# Designing a Minibinder against a Lipoyl Domain: Reading an Interface One Mutation at a Time

The surface covered by the binder is a patch of β-strands and loops, rich in acidic side chains, with small nonpolar areas between them and a lysine on an exposed loop. It belongs to the dihydrolipoyllysine-residue acyltransferase component of the branched-chain alpha-ketoacid dehydrogenase complex. Every structure and every outcome below was computed by a prediction model; none has been tested at the bench.

Target sequence: MRGFDEDMAQQNEKTFHLPDLGEGLVEATVLEWLAGPGERVERNGPLVEVETTKSAAEIPSPHAGVVRRLHAEEGDVVEVGAPLVTFEVEAEEDGAGIVGTVPAGEPPRRRVRLTPPEDD

Starting binder sequence: SPEAKEYKRIILKYLKLIKKILKKQGRPLDFVYEMEREVEENPDDEEFIEYLREYARDYLRKLKRNQ

Co-folded model of the target and the binder:
């Protein structure tokens, strides 16, 4: 195989760095990963929620592709400009809705009401 | 207040992470319950809610460092 576009896929790992959060903010705490290693994401799809000293922000995925590696865990502090996630990006087509076939029907995973931490 | 409401949401996310770590370590969750109660009982005390947010964040960071 003369590396049709497979070389492109191999070298199409991109590392997304924590972007400028504005207002002199230099770091954020990872509150929740909304996608994890091996998961396919859409461009602008849910990726990670972080919290600064002022507020939380959801940072959307800049690419369609597969999450290869997370450079921080939930609870970690990440500086602006530090690596956040590495993707295997697709051939940057629109990704035409085939992305991971992640329908809105994906059940319970998110936002658990923090009511019963334990019955103490 | 909108700011207090947002801080409450963020505190609850920190507490979720703290609980996850404490459960994995087999440690008691009494502190998490206390903070949940404090957040609920002081909904309008913006200064106190902001203090709780910083406290929960710092506690989480300490737990992560000690893992």
């Amino acid at each position: 195989m003369r590396g049709f576009d497979e070389d492109m896929a191999q070298q199409n790992e991109k590392t997304f760095h924590l972007p400028d959060l504005g207002e002199g903010l230099v770091e954020a705490t990872v509150l929740e990963w909304l996608a994890g290693p091996g998961e396919r994401v859409e461009r602008n799809g849910p990726l990670v929620e972080v919290e600064t000293t002022k507020s939380a922000a959801e940072i959307p995925s800049p690419h369609a592709g597969v999450v290869r590696r997370l450079h921080a865990e939930e609870g970690d502090v990440v500086e602006v400009g530090a690596p956040l996630v590495t993707f295997e990006v697709e051939a940057e087509e629109d990704g035409a809705g085939i992305v991971g076939t992640v329908p809105a029907g994906e059940p319970p995973r998110r936002r658990v009401r923090l009511t019963p931490p334990e019955d103490d | 207040s909108p700011e207090a409401k947002e801080y409450k949401r963020i505190i609850l996310k920190y507490l979720k992470l703290i609980k996850k770590i404490l459960k994995k370590q087999g440690r008691p969750l009494d502190f998490v319950y206390e903070m949940e109660r404090e957040v609920e009982e002081n909904p309008d005390d913006e200064e106190f809610i902001e203090y709780l947010r910083e406290y929960a964040r710092d506690y989480l960071r300490k737990l992560k460092r000690n893992q």

The target's acids included E32, E49, E51, E73 and D76, its nonpolar areas L31 and V77, and its loop lysine was K54. The binder, a 67-residue helical minibinder, met them with helices 1 and 3. In the starting model, binder K13 paired with E32 and E49, R53 with E51, and K64 with E73 and D76, while Y14 lay against T29, L31 and E51.

Each mutant below was compared with the template, meaning the best design so far. After reading what the old residue touched, pause and guess the outcome.

## K19I

Binder residue K19, on helix 1, had no steady contact with the target. The mutation replaced a charged side chain with a nonpolar one. The mutant was predicted to bind about as tightly as the template, which was kept. I19 made no steady contact either, although the pose shifted: binder E6 came near E49, an unfavorable pairing of like charges, and K13 lost its contact with L31. The contacts don't show why these changes left the prediction level.

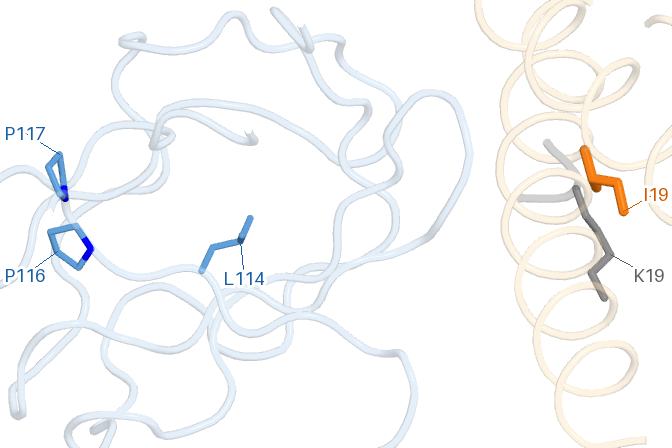
Close-up of K19I, with the old side chain in gray, the new one in orange, and target residues L114, P116 and P117 in blue. Dashes in these pictures mark polar contacts in a single prediction; the text goes by what most predictions agree on, which may be fewer bonds.

## K13Y and Y33K

K13, on helix 1, touched L31 and E49 and formed salt bridges with E32 and E49, though target R110 sat nearby with the same charge. Y33, on helix 2, had no steady contact. This double mutant was predicted to bind far more weakly, and the template stayed. Its pose was too uncertain to read new contacts from. A likely reason is that tyrosine carries no positive charge to answer the two acids, but the pair was not separated.

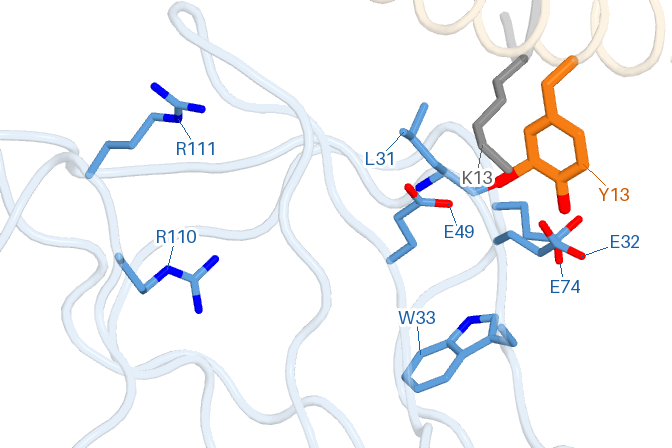
Close-up of K13Y near target residues L31, E32, E49 and R110.

## R9A and K64S

R9, on helix 1, formed a salt bridge with E49. K64, on helix 3, bridged E73 and D76, hydrogen-bonded to the backbone of E74 and rested against G75. With both mutations, the design was expected to bind far more weakly, so neither was carried forward. No reliable pose emerged. Alanine and serine are short and uncharged, so they probably could not replace these contacts; how much each mutation cost is unknown.

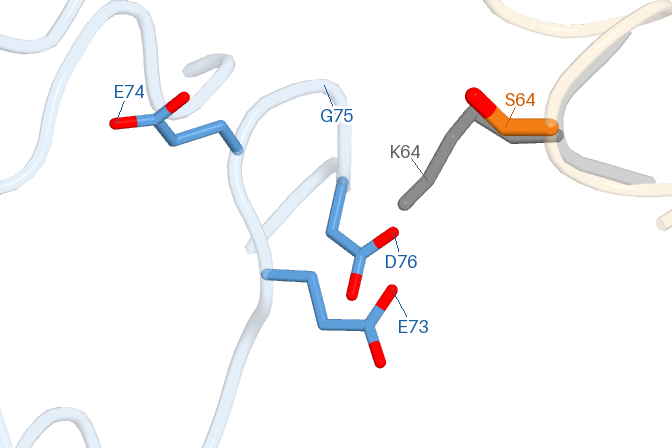
Close-up of K64S, laid onto the earlier design's pose, with target residues E73, E74, G75 and D76.

## Y33E

Y33 on helix 2 returned, this time alone, and with an acid in place of the ring. It still had no steady target contact in the template. The mutant's predicted binding was essentially unchanged, and the template stayed. E33 touched nothing steadily either, which fits a position outside the main interface. This makes K13Y the likelier culprit in the earlier double mutant, though Y33K was never tried alone.

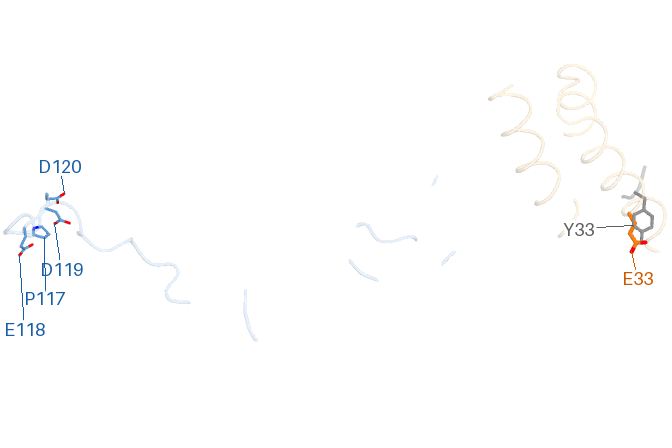
Close-up of Y33E, with the nearby target residues P117, E118, D119 and D120.

## R9Y

R9 on helix 1 still held its salt bridge with E49. The mutation exchanged that positive charge for an aromatic ring with a hydroxyl group. The mutant was predicted to bind more tightly and became the new template, carrying R9Y forward. Y9 hydrogen-bonded to E49 and lay against both E49 and A56, while L60 lost its contact with G75. The ring probably added nonpolar contact while the hydroxyl kept a polar link to the acid.

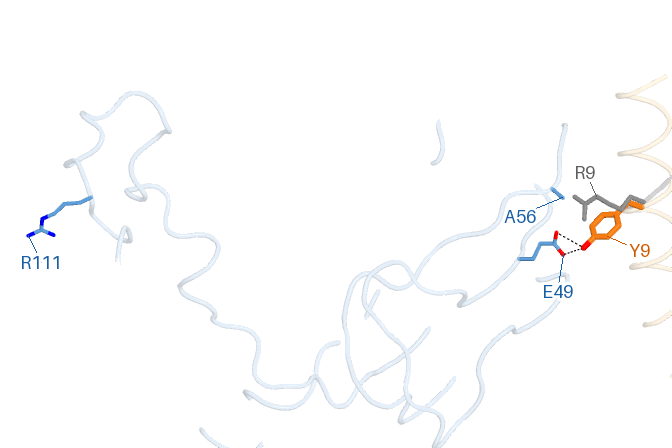
Close-up of R9Y beside target residues E49, A56 and R111.

## L60Q and R61L

Both positions are on helix 3. L60 made only marginal contact with G75, while R61 formed a salt bridge with E27 and covered part of V77. The double mutant was predicted to bind about as well as the template, which was retained. Q60 gained a hydrogen bond to the backbone of G75 and rested against that residue; L61 kept V77 but gave up the salt bridge. A gain and a loss may have offset each other.

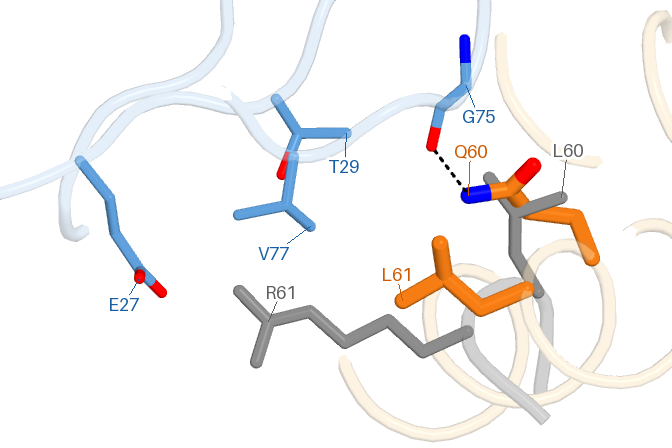
Close-up of L60Q and R61L with target residues E27, T29, G75 and V77.

## E6R

E6, near the start of helix 1, touched S55 and hydrogen-bonded to the backbone of A56. The mutation reversed its charge. Predicted binding showed no meaningful change, and E6 stayed in the template. R6 still touched S55 but lost the hydrogen bond. The surviving contact may have been enough to hold the prediction level.

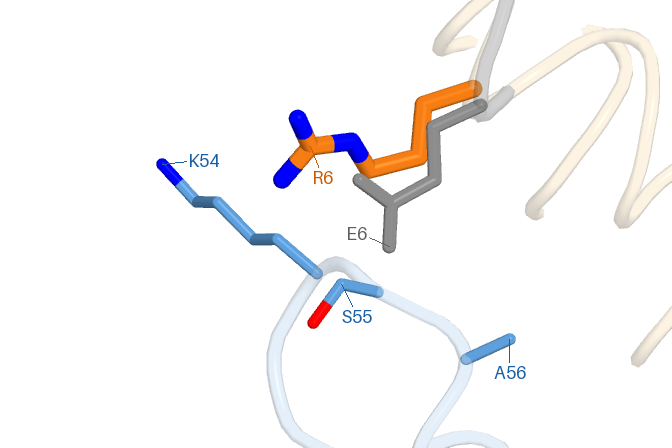
Close-up of E6R near target residues K54, S55 and A56.

## Y9K and R61F

Y9 hydrogen-bonded to E49 and lay against E49 and A56. R61 bridged E27 and covered V77. The double mutant was predicted to bind far more weakly, leaving the template in place, and its pose could not be trusted. Lysine offers a charge to E49 but no ring, so lost aromatic contact is one plausible reason. R61L had also removed the charge at 61 without a clear penalty, which points toward Y9K but does not prove it.

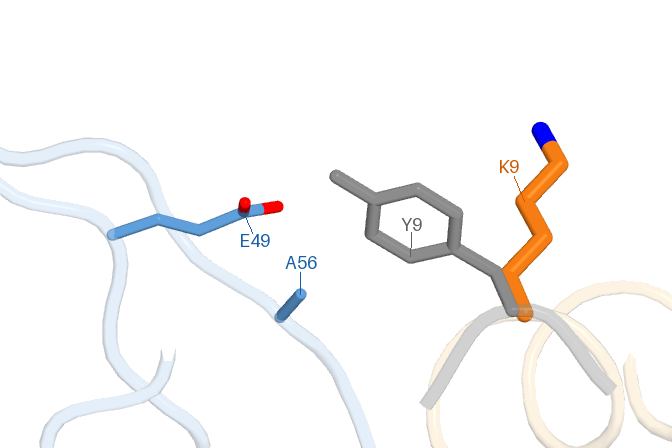
Close-up of Y9K beside target residues E49 and A56.

## E36R and K62E

E36 on helix 2 and K62 on helix 3 had no steady target contacts. Together the mutations swapped an acid for a base and a base for an acid, leaving the binder's overall charge about the same. The mutant was predicted to bind more tightly, and both mutations entered the template. Neither new side chain gained a steady contact, so the interface does not explain the improvement, nor can it be assigned to one mutation.

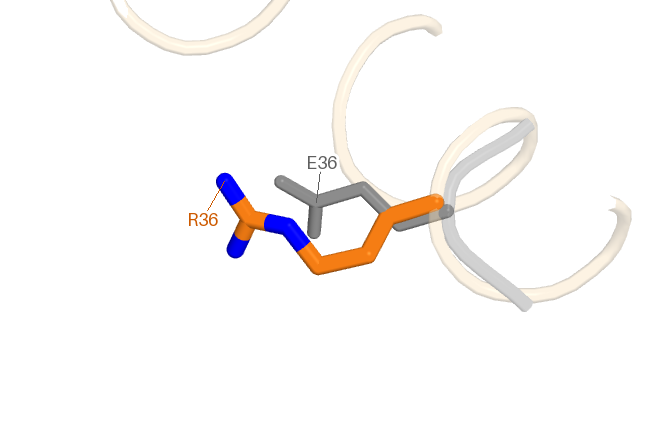
Close-up of E36R, where no target residue is close enough to be drawn.

## E6N and K64T

E6 touched S55 and hydrogen-bonded to the backbone of A56. K64 bridged E73 and D76, hydrogen-bonded to the backbone of E74, and touched G75 and D76. This mutant was predicted to bind far more weakly, and the template was unchanged. N6 had no steady contact and T64 only grazed G75. I10 also lost L31 and A56, while L17 gained L31 and R53 gained K54. Losing the positive charge at 64 is a likely contributor, but N6 may have added to the damage.

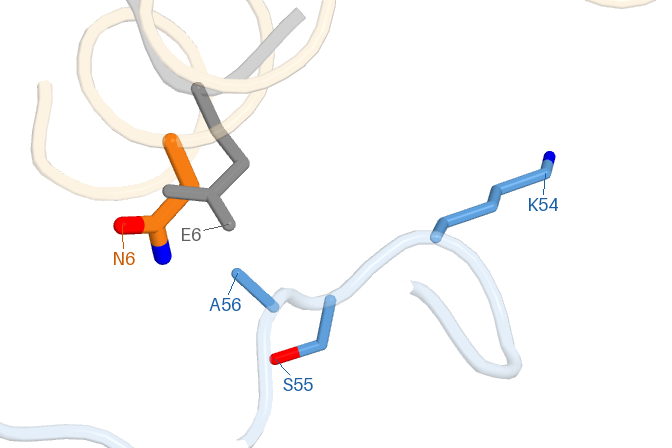
Close-up of E6N with target residues K54, S55 and A56.

## K20M and R61E

K20, on helix 1, formed a salt bridge with E74, and R61 on helix 3 lay against V77. The double mutant was predicted to bind far more weakly and was set aside. M20 had no steady contact, E61 made only slight contact with V77, and the pose shifted, with R53 gaining a hydrogen bond to the backbone of T53. Removing two positive charges and adding a negative one probably suited this acidic surface poorly, though the shares cannot be divided.

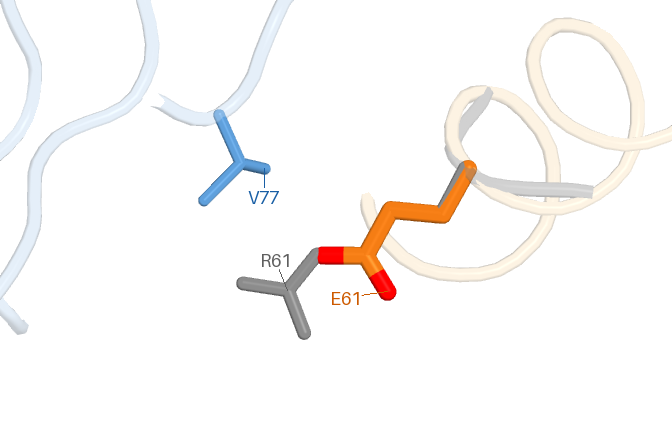
Close-up of R61E, with the old binder laid onto the new pose, beside target residue V77.

## E6W and L60F

E6 kept its contact with S55 and its hydrogen bond to the backbone of A56; L60 touched G75. Both mutations brought in large aromatic rings. The mutant was predicted to bind far more weakly, so the template stood, and no dependable contacts could be read. Added bulk may have fitted poorly, but the two rings were not tested apart.

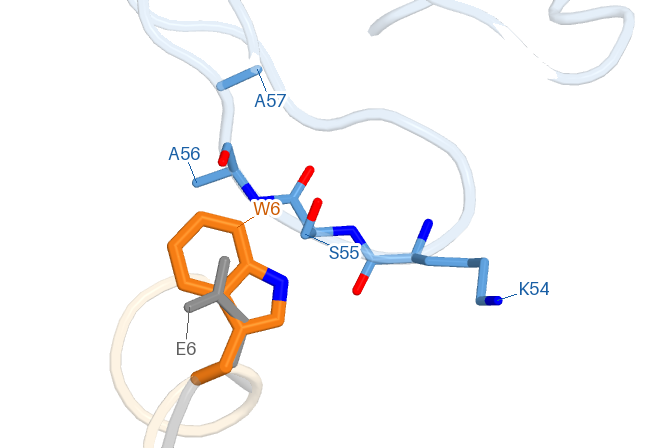
Close-up of E6W, laid onto the earlier design's pose, with target residues K54, S55, A56 and A57.

## Y14D

Y14, on helix 1, lay against T29, L31 and E51 and hydrogen-bonded to E51. The mutation put a short acid in its place. This mutant was predicted to bind far more weakly, and Y14 was kept. The model gave no trustworthy pose. As a single mutation, it ties the loss to this position: aspartate lacks the ring and would bring a negative charge toward E51.

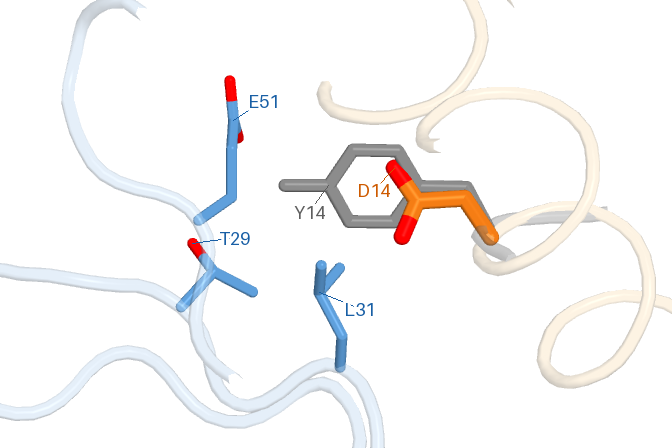
Close-up of Y14D, laid onto the earlier design's pose, with target residues T29, L31 and E51.

## E50D and Y55V

E50 and Y55, both on helix 3, had no steady target contacts. One mutation shortened an acid; the other replaced an aromatic residue with a smaller nonpolar one. The mutant was predicted to bind far more tightly, and both mutations were carried forward. D50 touched K54 and formed a salt bridge with it, whereas V55 touched nothing steadily. I10 exchanged L31 and A56 for K54, and R53 also touched K54 despite their like charges. The new salt bridge is a reasonable explanation, but Y55V may have contributed.

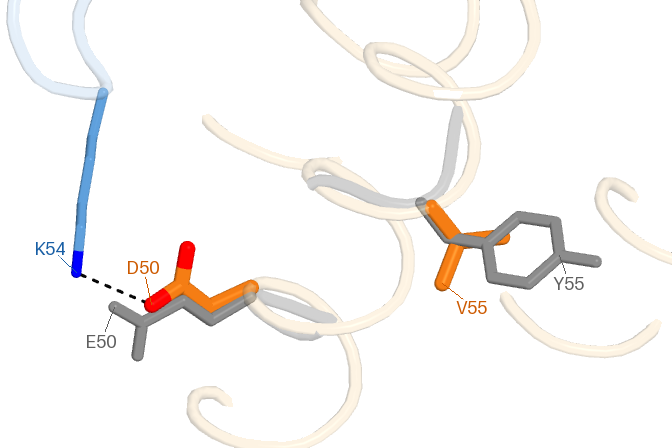
Close-up of E50D and Y55V, with the old binder laid onto the new pose, near target residue K54.

## E6L and L12G

E6 still touched S55 and hydrogen-bonded to the backbone of A56. L12, also on helix 1, had no steady target contact. The double mutant was predicted to bind more weakly, and the template was retained. L6 turned to R113 and L114, K5 gained P116, Y9 gained P117, and I10 lost K54. Glycine tends to loosen helices, so L12G may have disturbed helix 1, but E6L could equally have mattered.

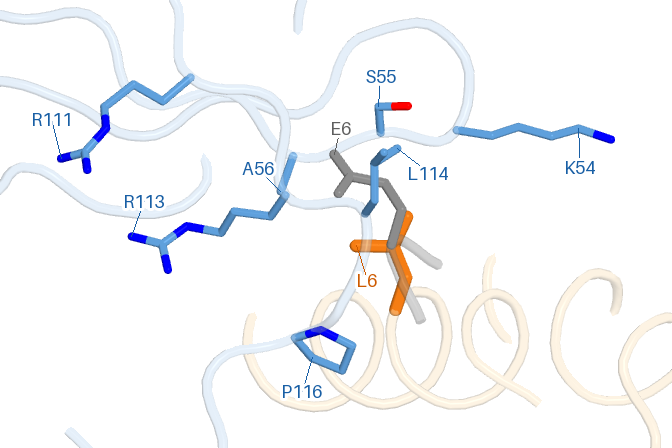
Close-up of E6L with target residues S55, A56, R113 and L114.

## Y9D and L17A

Y9 hydrogen-bonded to E49 and lay against E49, A56 and P116, while L17, further along helix 1, touched E74. The mutant was predicted to bind far more weakly, and neither mutation was kept. Its pose was unreliable. Aspartate would place a negative charge near E49 and lose the ring, a likely problem, though L17A also trimmed a contact.

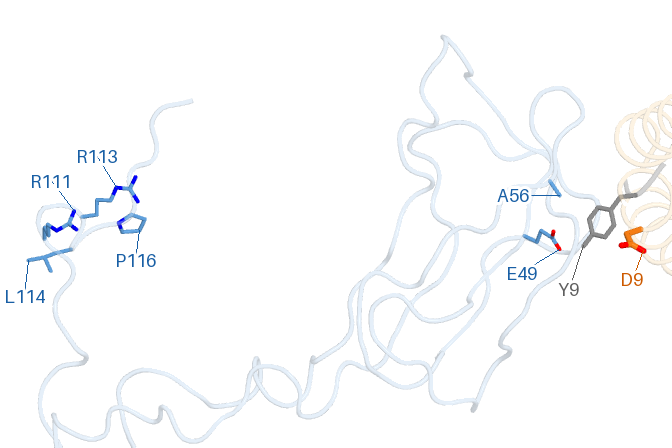
Close-up of Y9D with target residues E49, A56 and P116.

## The Final Design

The best design was the template that carried R9Y, E36R, K62E, E50D and Y55V. It was predicted to bind far more tightly than the starting design, with a confidently modelled interface.

Final binder sequence: SPEAKEYKYIILKYLKLIKKILKKQGRPLDFVYEMRREVEENPDDEEFIDYLREVARDYLRELKRNQ

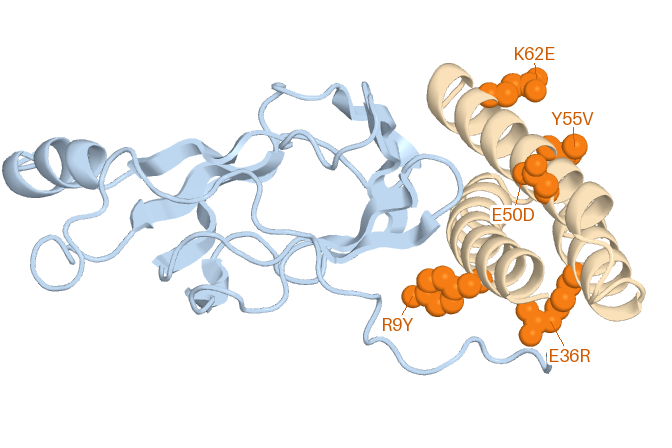
The whole final complex, with the target in pale blue, the binder in pale orange, and the side chains that differ from the start as orange spheres.

## What This Target Wants from a Binder

The predictions favor a binder that answers the target's acids with well-placed positive charges and covers the small nonpolar areas between them. On helix 1, position 14 has the clearest support: tyrosine reached T29, L31 and E51, and aspartate alone was predicted to be very costly. Position 9 favored tyrosine over arginine beside E49 and A56; alanine, lysine and aspartate there all appeared in much weaker double mutants. Lysine at 13 suited E32 and E49, although its replacement was tested only with a second mutation.

On helix 3, a long, positively charged residue at 64 suited E73 and D76; serine and threonine both fared badly, each with a partner. Aspartate at 50 was modelled in a salt bridge with K54, within a pair predicted to help greatly. R53 paired with E51 but was never varied. Position 61 appeared to tolerate leucine alongside L60Q, while glutamate there came with a large predicted loss, shared with K20M.

Position 6 accepted arginine as readily as glutamate, but asparagine, tryptophan and leucine all appeared in weaker pairs. The main things to avoid are new negative charges facing E49 or E51 and short, uncharged replacements where a lysine meets acids. E36R and K62E are a reminder that a predicted gain can come without any visible contact to explain it.